The target was an HTH luxR-type domain-containing protein from Paenibacillus.

Target sequence: MNATAIFSPVTLYVSNRFDFTQREAKIYNIVIMNGYSNKEFATALDISERTVRNHFQRMMEKSGVDSTKKMMAIGM

Starting nanobody, numbered sequentially along the chain: QVQLQESGGGLVQPGGSLRLSCAASGSTSRPIYSGWYRQPPGKQREWVATILVFGGTNYADSVKGRFAISRDNAKNTVYLQMNDLKPEDTAVYYCNADYLTEDSWGQGTQVTVSS

Every structure and binding effect described here was predicted by computation, not measured.

The first variant, L52Y+Y99W+L100W, sharply reduced predicted binding. In the starting nanobody, L52 rested on target I30, Y99 made a backbone hydrogen bond to target R23, and L100 sat against target I27, F41 and H55. The variant had no reliable pose, so crowding by the larger rings is only a guess. The starting sequence remained the working design.

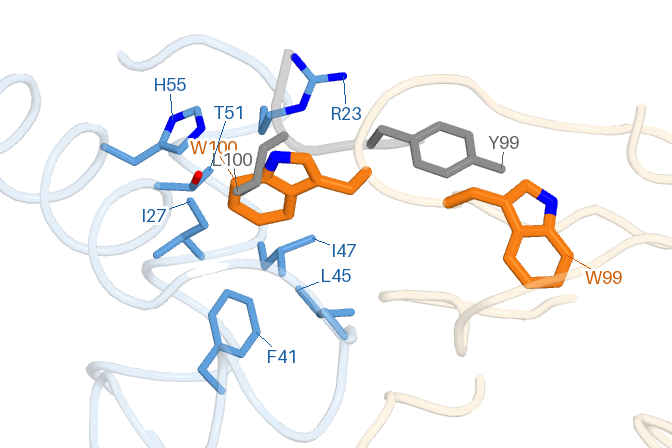
L100W and Y99W near target R23, I27, F41 and H55, with old side chains in gray, new ones in orange and target residues in blue. Throughout, dashed lines are the polar contacts of just the one model drawn; a bond that most other predictions lack is treated as absent in the text.

With L52Q+D98E+D103E, predicted affinity rose. Q52 kept the contact with target I30. In CDR3, D98 had formed a salt bridge with target K26, whereas the longer E98 bridged both K26 and R23. E103 gave up its own bridge to R23, and binder N58 gained contact with target I6. Glutamate's extra reach at 98 plausibly helped, though no edit was tested alone. This became the working design.

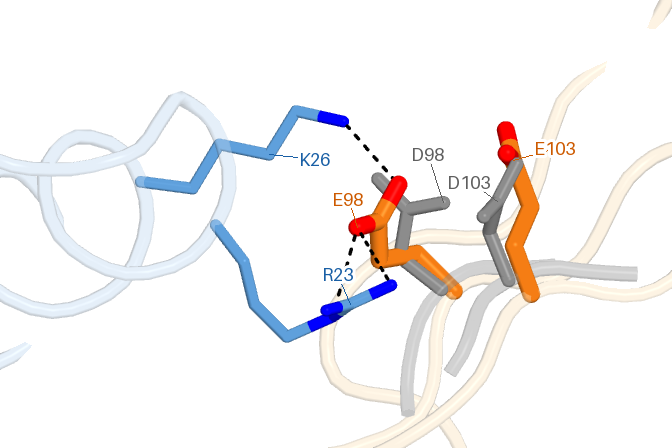
D98E and D103E with target R23 and K26.

T28S+Q52G+E103D left predicted binding essentially unchanged. Position 28 stayed peripheral, and G52 lost most of the contact with target I30. D103 regained the salt bridge to target R23 while binder E98 lost it, suggesting that these acids were alternative partners for the same arginine. The edits were not kept.

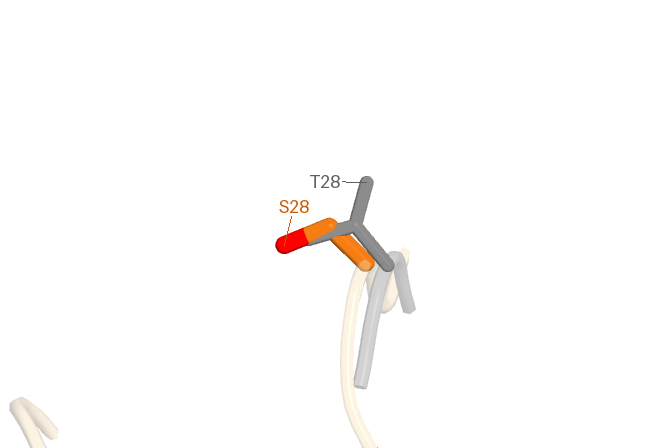
T28S, with no target residue near enough to be drawn.

Y33S+E98S+E102Y was predicted to destabilize the complex severely. Y33 had lain against target I6, K26 and I30, and E98 had paired with target R23 and K26, while E102 only grazed R23. No dependable pose emerged, but serines would be expected to supply neither the ring's surface nor the acid's charge.

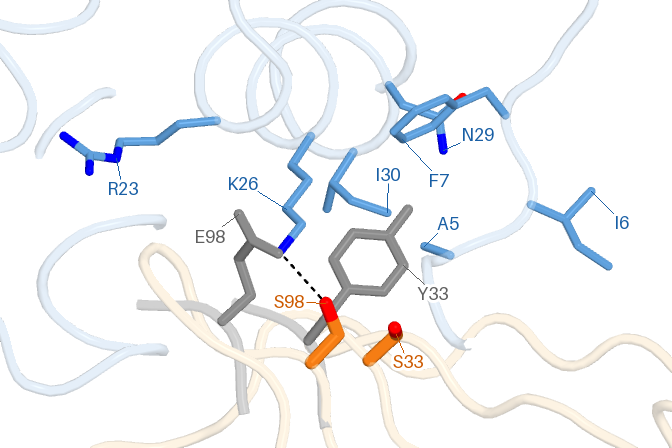
Y33S and E98S with target residues including I6, R23, K26 and I30.

Predicted affinity held about level with F54T+Y99F+T101S, which was not carried forward. F54 had covered target I30, Y36, E40, F41 and A44, whereas threonine met target N34 and Y36. Binder V53 picked up target I30, perhaps compensating, although binder I32 and N58 lost contacts and S101 only brushed target H55. F99 kept the backbone hydrogen bond to target R23, which needs no tyrosine hydroxyl.

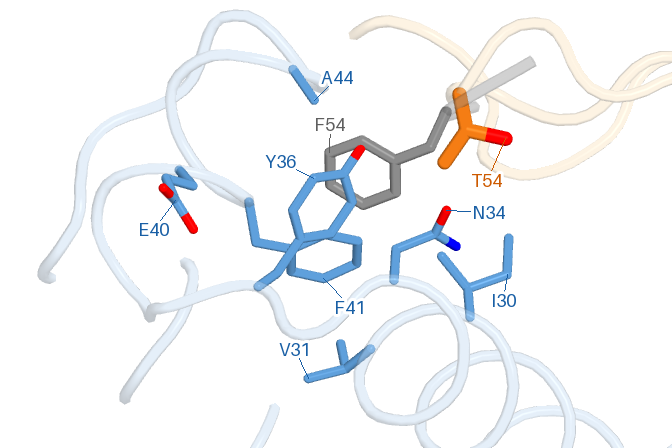
F54T beside target I30, N34, Y36, F41 and A44.

Q52V+N58Y+L100H was much less likely to bind, by the model, and could not be placed with confidence. Q52 had touched target I30, N58 target I6, and L100 target I27, F41, L45 and H55. A polar histidine may have suited that last, largely hydrophobic patch poorly.

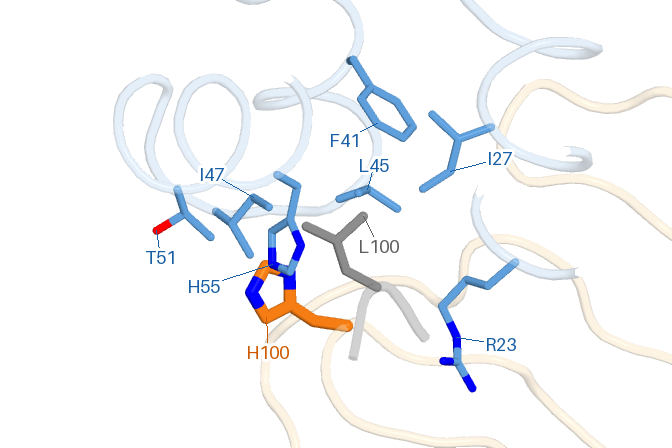
L100H, laid onto the earlier design's pose, near target I27, F41, L45 and H55.

Y33D+V53Y+F54I was predicted to diminish binding. D33 formed a salt bridge with target K26 and Y53 a hydrogen bond with target Y36, but I54 exchanged the broad phenylalanine footprint for target I30 and M33. The pose shifted, breaking the backbone hydrogen bond between binder R30 and target L45. New hydrogen bonds from binder T28 and S29 apparently did not repay these losses.

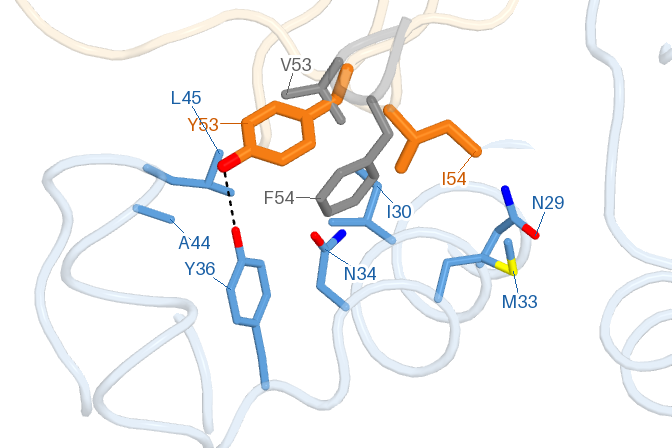
F54I and V53Y near target I30, M33, Y36 and L45, with the old binder laid onto the new pose.

For F54E+E98Y+E102R, predicted affinity fell steeply, and there was no trustworthy pose to inspect. On the earlier geometry, E54 would bring a charge to a mostly nonpolar patch beside target E40. Y98 would forfeit the salt bridges to target R23 and K26, and R102 would add positive charge near R23. Any of these could have contributed.

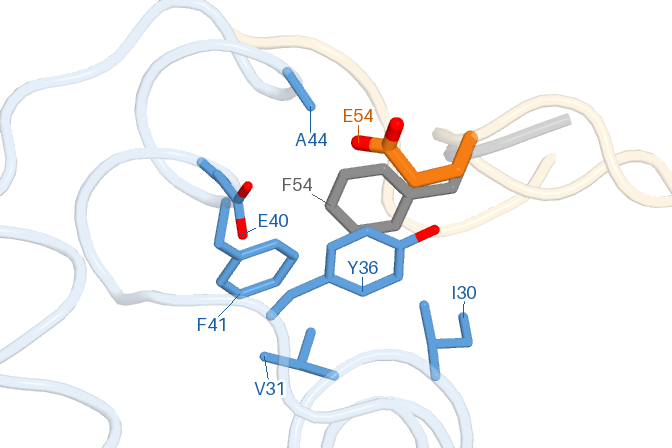
F54E, laid onto the earlier design's pose, with target I30, Y36, E40 and F41.

Y33W+E98W+L100N greatly reduced predicted binding and left the pose uncertain. The edits enlarged the ring facing target I6, K26 and I30, removed the acid paired with target R23 and K26, and made a hydrophobic contact at 100 polar. Loss of both charge pairing and nonpolar packing seemed a reasonable explanation.

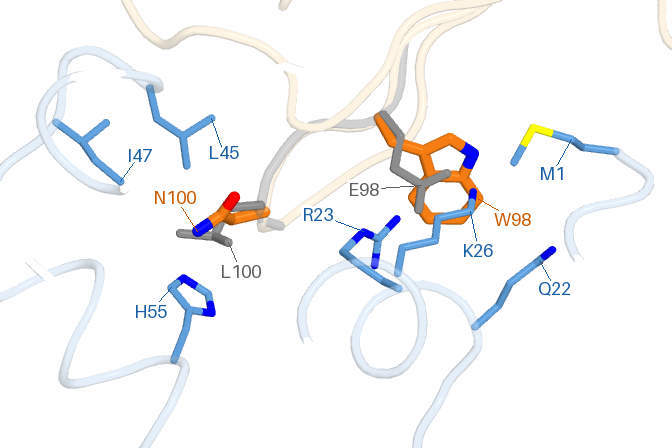
L100N and E98W, laid onto the earlier design's pose, near target R23, K26, L45 and H55.

T28S+R30F+Y33D was predicted to boost binding and became the working design. F30 preserved the backbone hydrogen bond to target L45 and added packing against target D46, while S28 stayed marginal. D33 traded tyrosine's contacts with target I6 and I30 for a salt bridge to target K26. Binder W47, in the framework, now met target I6, and binder E98 packed against target R23. Y33D had earlier accompanied a decline alongside V53Y+F54I, so the bridge alone did not guarantee a gain.

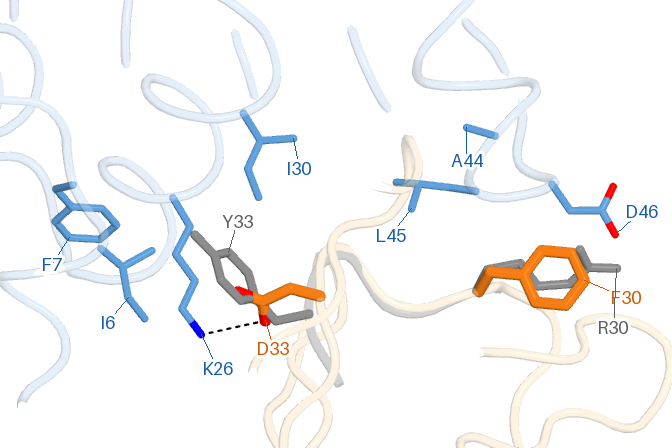
R30F and Y33D with target I6, K26, I30, L45 and D46.

Predicted affinity dropped sharply with F30R+D33Y+F54L. Restoring Y33 recovered its old packing but removed the salt bridge to target K26, and binder W47 left target I6. L54 retained only target Y36 and A44 from the phenylalanine's footprint. These losses apparently outweighed the gains, which included a hydrogen bond from R30 to the backbone of target A44.

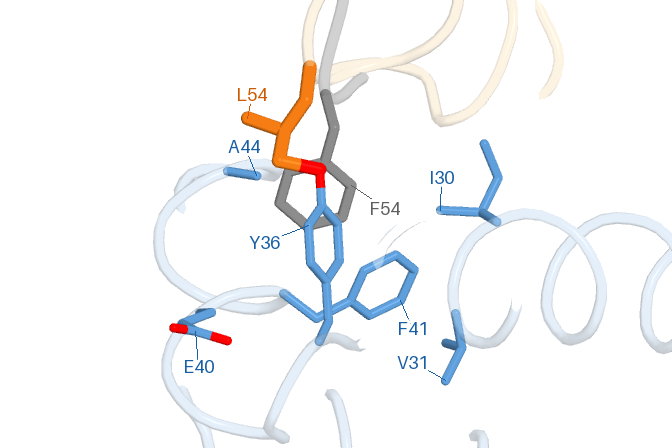
F54L among target I30, Y36, E40, F41 and A44.

N58I+L100I+T101D was predicted to stabilize the complex greatly. In the working design, L100 had packed only against target H55. I100 reached target F41, L45, I47 and T51 as well, and made a backbone hydrogen bond to H55. D101 also hydrogen-bonded to that histidine, where T101 had merely skimmed target R23. I58 turned a glancing contact with target I6 into proper packing, while binder I32 gained target F41 and L45 and binder W47 gained target A5. A closer hydrophobic fit probably contributed, but the credit could not be divided. All three edits were carried forward.

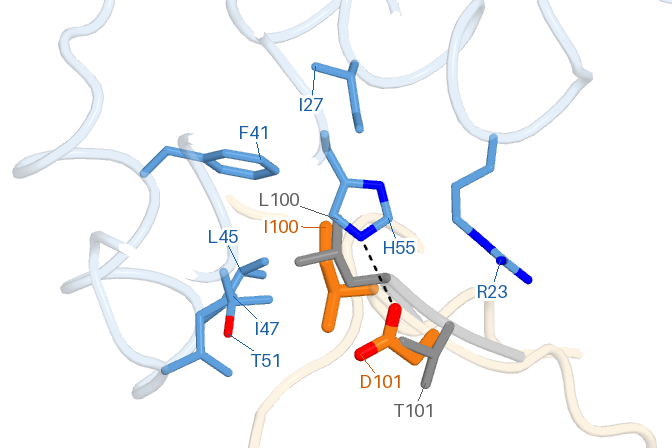
L100I and T101D with target F41, L45, I47, T51 and H55.

S29K+F54M+D101H lowered predicted affinity. K29 gained contact with target I47, but H101 lost the hydrogen bond to target H55, and M54 no longer reached target I30 or F41. Binder I32 and I100 also came off F41. Although binder V53 picked it up, the hydrophobic center appeared looser.

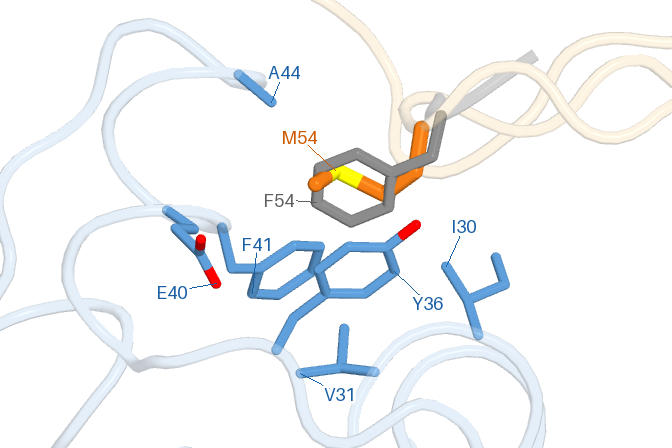
F54M near target I30, Y36, E40, F41 and A44.

By the model, D33P+F54L+I100F was far less likely to bind, and it yielded no convincing pose. Proline could not replace the salt bridge to target K26, and leucine offered less surface than F54. Phenylalanine may also have been too bulky for the space I100 occupied among target F41, L45, I47 and H55.

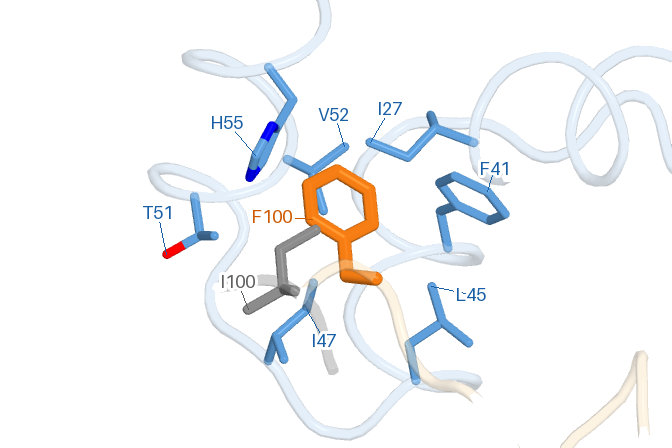
I100F among target F41, L45, I47, T51 and H55.

D33E+Q52M+F54Y was predicted to diminish binding drastically. D33 had paired with target K26, Q52 had touched target I30, and F54 had covered the patch around target Y36 and F41. The edits were chemically modest, and without a reliable new pose the contacts did not explain so large a fall.

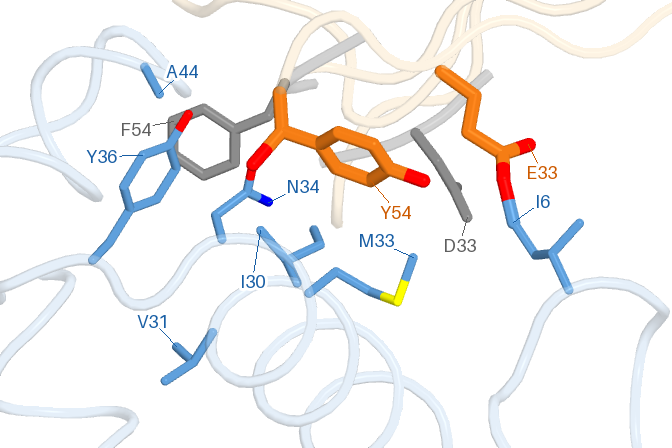
F54Y and D33E with target I6, I30, N34, Y36 and A44.

With S29I+I32Y+E98Q, predicted binding was heavily reduced and no clear pose was found. S29 had been peripheral, but I32 had nestled against target R23, I27, F41 and L45, where tyrosine might not fit. Q98 kept glutamate's length without the charge needed to bridge target R23 and K26.

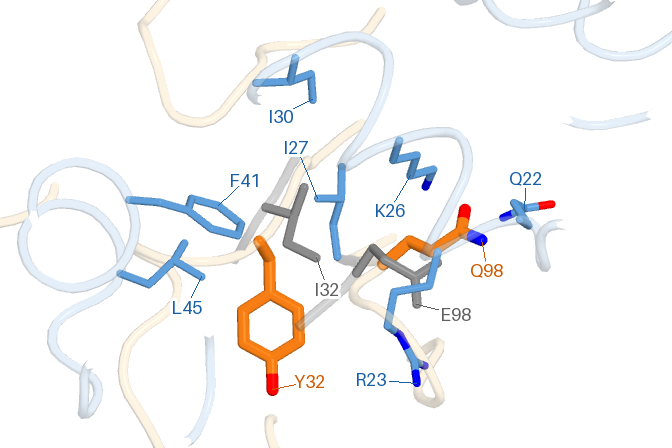
E98Q and I32Y, laid onto the earlier design's pose, near target R23, K26, I27 and F41.

S29W+P31M+I58L was predicted to destabilize the complex strongly, again without a credible pose. S29 and P31 had only grazed the region around target L45, and I58 had rested on target I6, so the old contacts explained little. Proline may have mattered by holding CDR1 in shape.

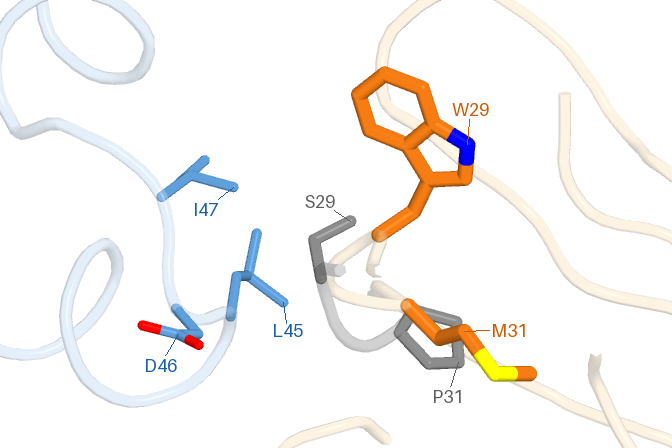
S29W and P31M, laid onto the earlier design's pose, beside target L45, D46 and I47.

Predicted affinity plunged with S29T+P31G+I32M, whose placement was also unresolved. Glycine in place of proline could have loosened CDR1, and flexible methionine might have fitted target I27, F41 and L45 less well than branched I32. Neither effect was isolated.

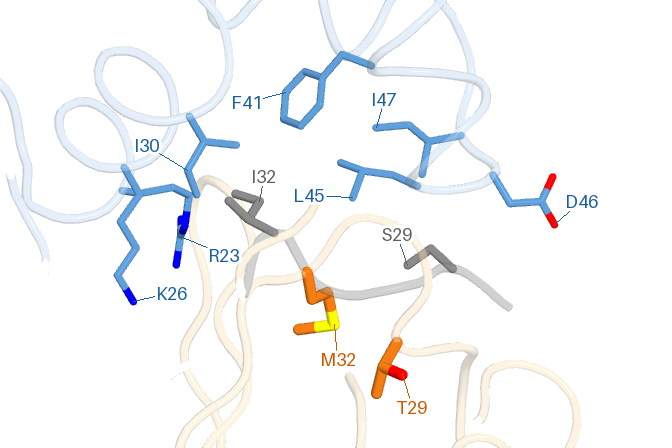
I32M and S29T, laid onto the earlier design's pose, with target R23, F41, L45 and D46.

F30K+E98D+I100V reduced predicted binding. K30 kept the backbone hydrogen bond to target L45 but lost target D46, and D98 still bridged target R23 and K26, with less packing. The smaller V100 made its backbone hydrogen bond to target R23 instead of H55 and let go of target F41, L45 and T51. Binder I32 also lost F41. With the salt bridges intact, thinner packing was the likelier cause.

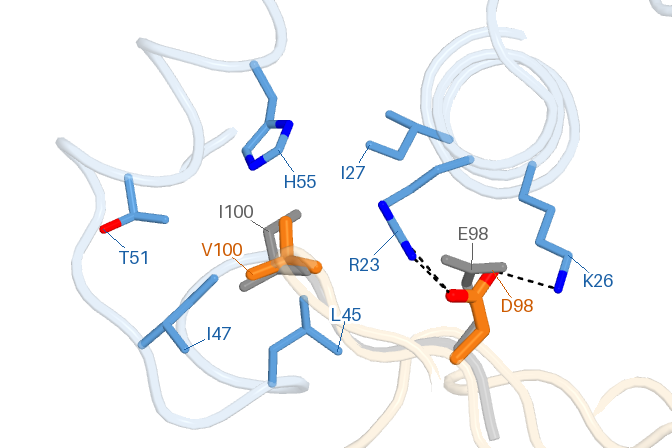
I100V and E98D with target R23, K26, L45, I47 and H55.

The best design overall, with predicted binding far above the start, carried T28S+R30F+Y33D+L52Q+N58I+D98E+L100I+T101D+D103E and had a confidently modelled interface.

Its sequence: QVQLQESGGGLVQPGGSLRLSCAASGSSSFPIDSGWYRQPPGKQREWVATIQVFGGTIYADSVKGRFAISRDNAKNTVYLQMNDLKPEDTAVYYCNAEYIDEESWGQGTQVTVSS

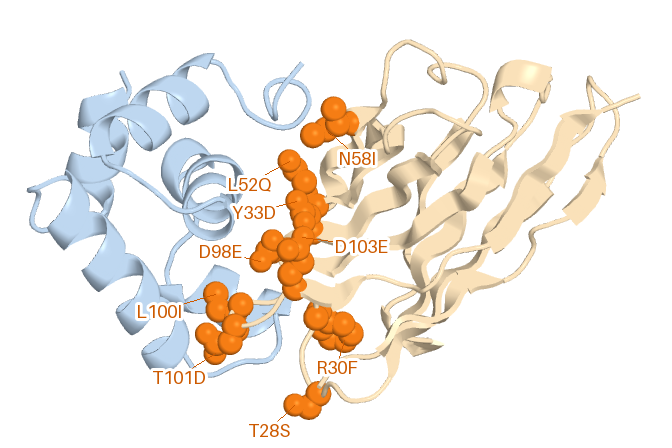
The whole final complex, with the target in pale blue, the binder in pale orange and side chains that differ from the start as orange spheres.

For this target, the predictions favor closely fitted hydrophobic side chains with acids beside them. Binder I32 and I100 cover the nonpolar surface around target F41 and L45, while binder W47 and I58 meet target I6. Binder D33 pairs with target K26, E98 with target R23 and K26, and D101 with target H55. Phenylalanine at binder position 54 gives the broadest coverage around target Y36, although threonine was tolerated in one combination. Binder positions 30 and 99 supply backbone hydrogen bonds to target L45 and R23, which survived side-chain changes.

The predictions argue against removing the acid at binder position 98, placing bulky aromatic, polar or smaller residues at 100, and replacing P31 or I32. Since the edits always came in groups, these preferences are inferences from combinations.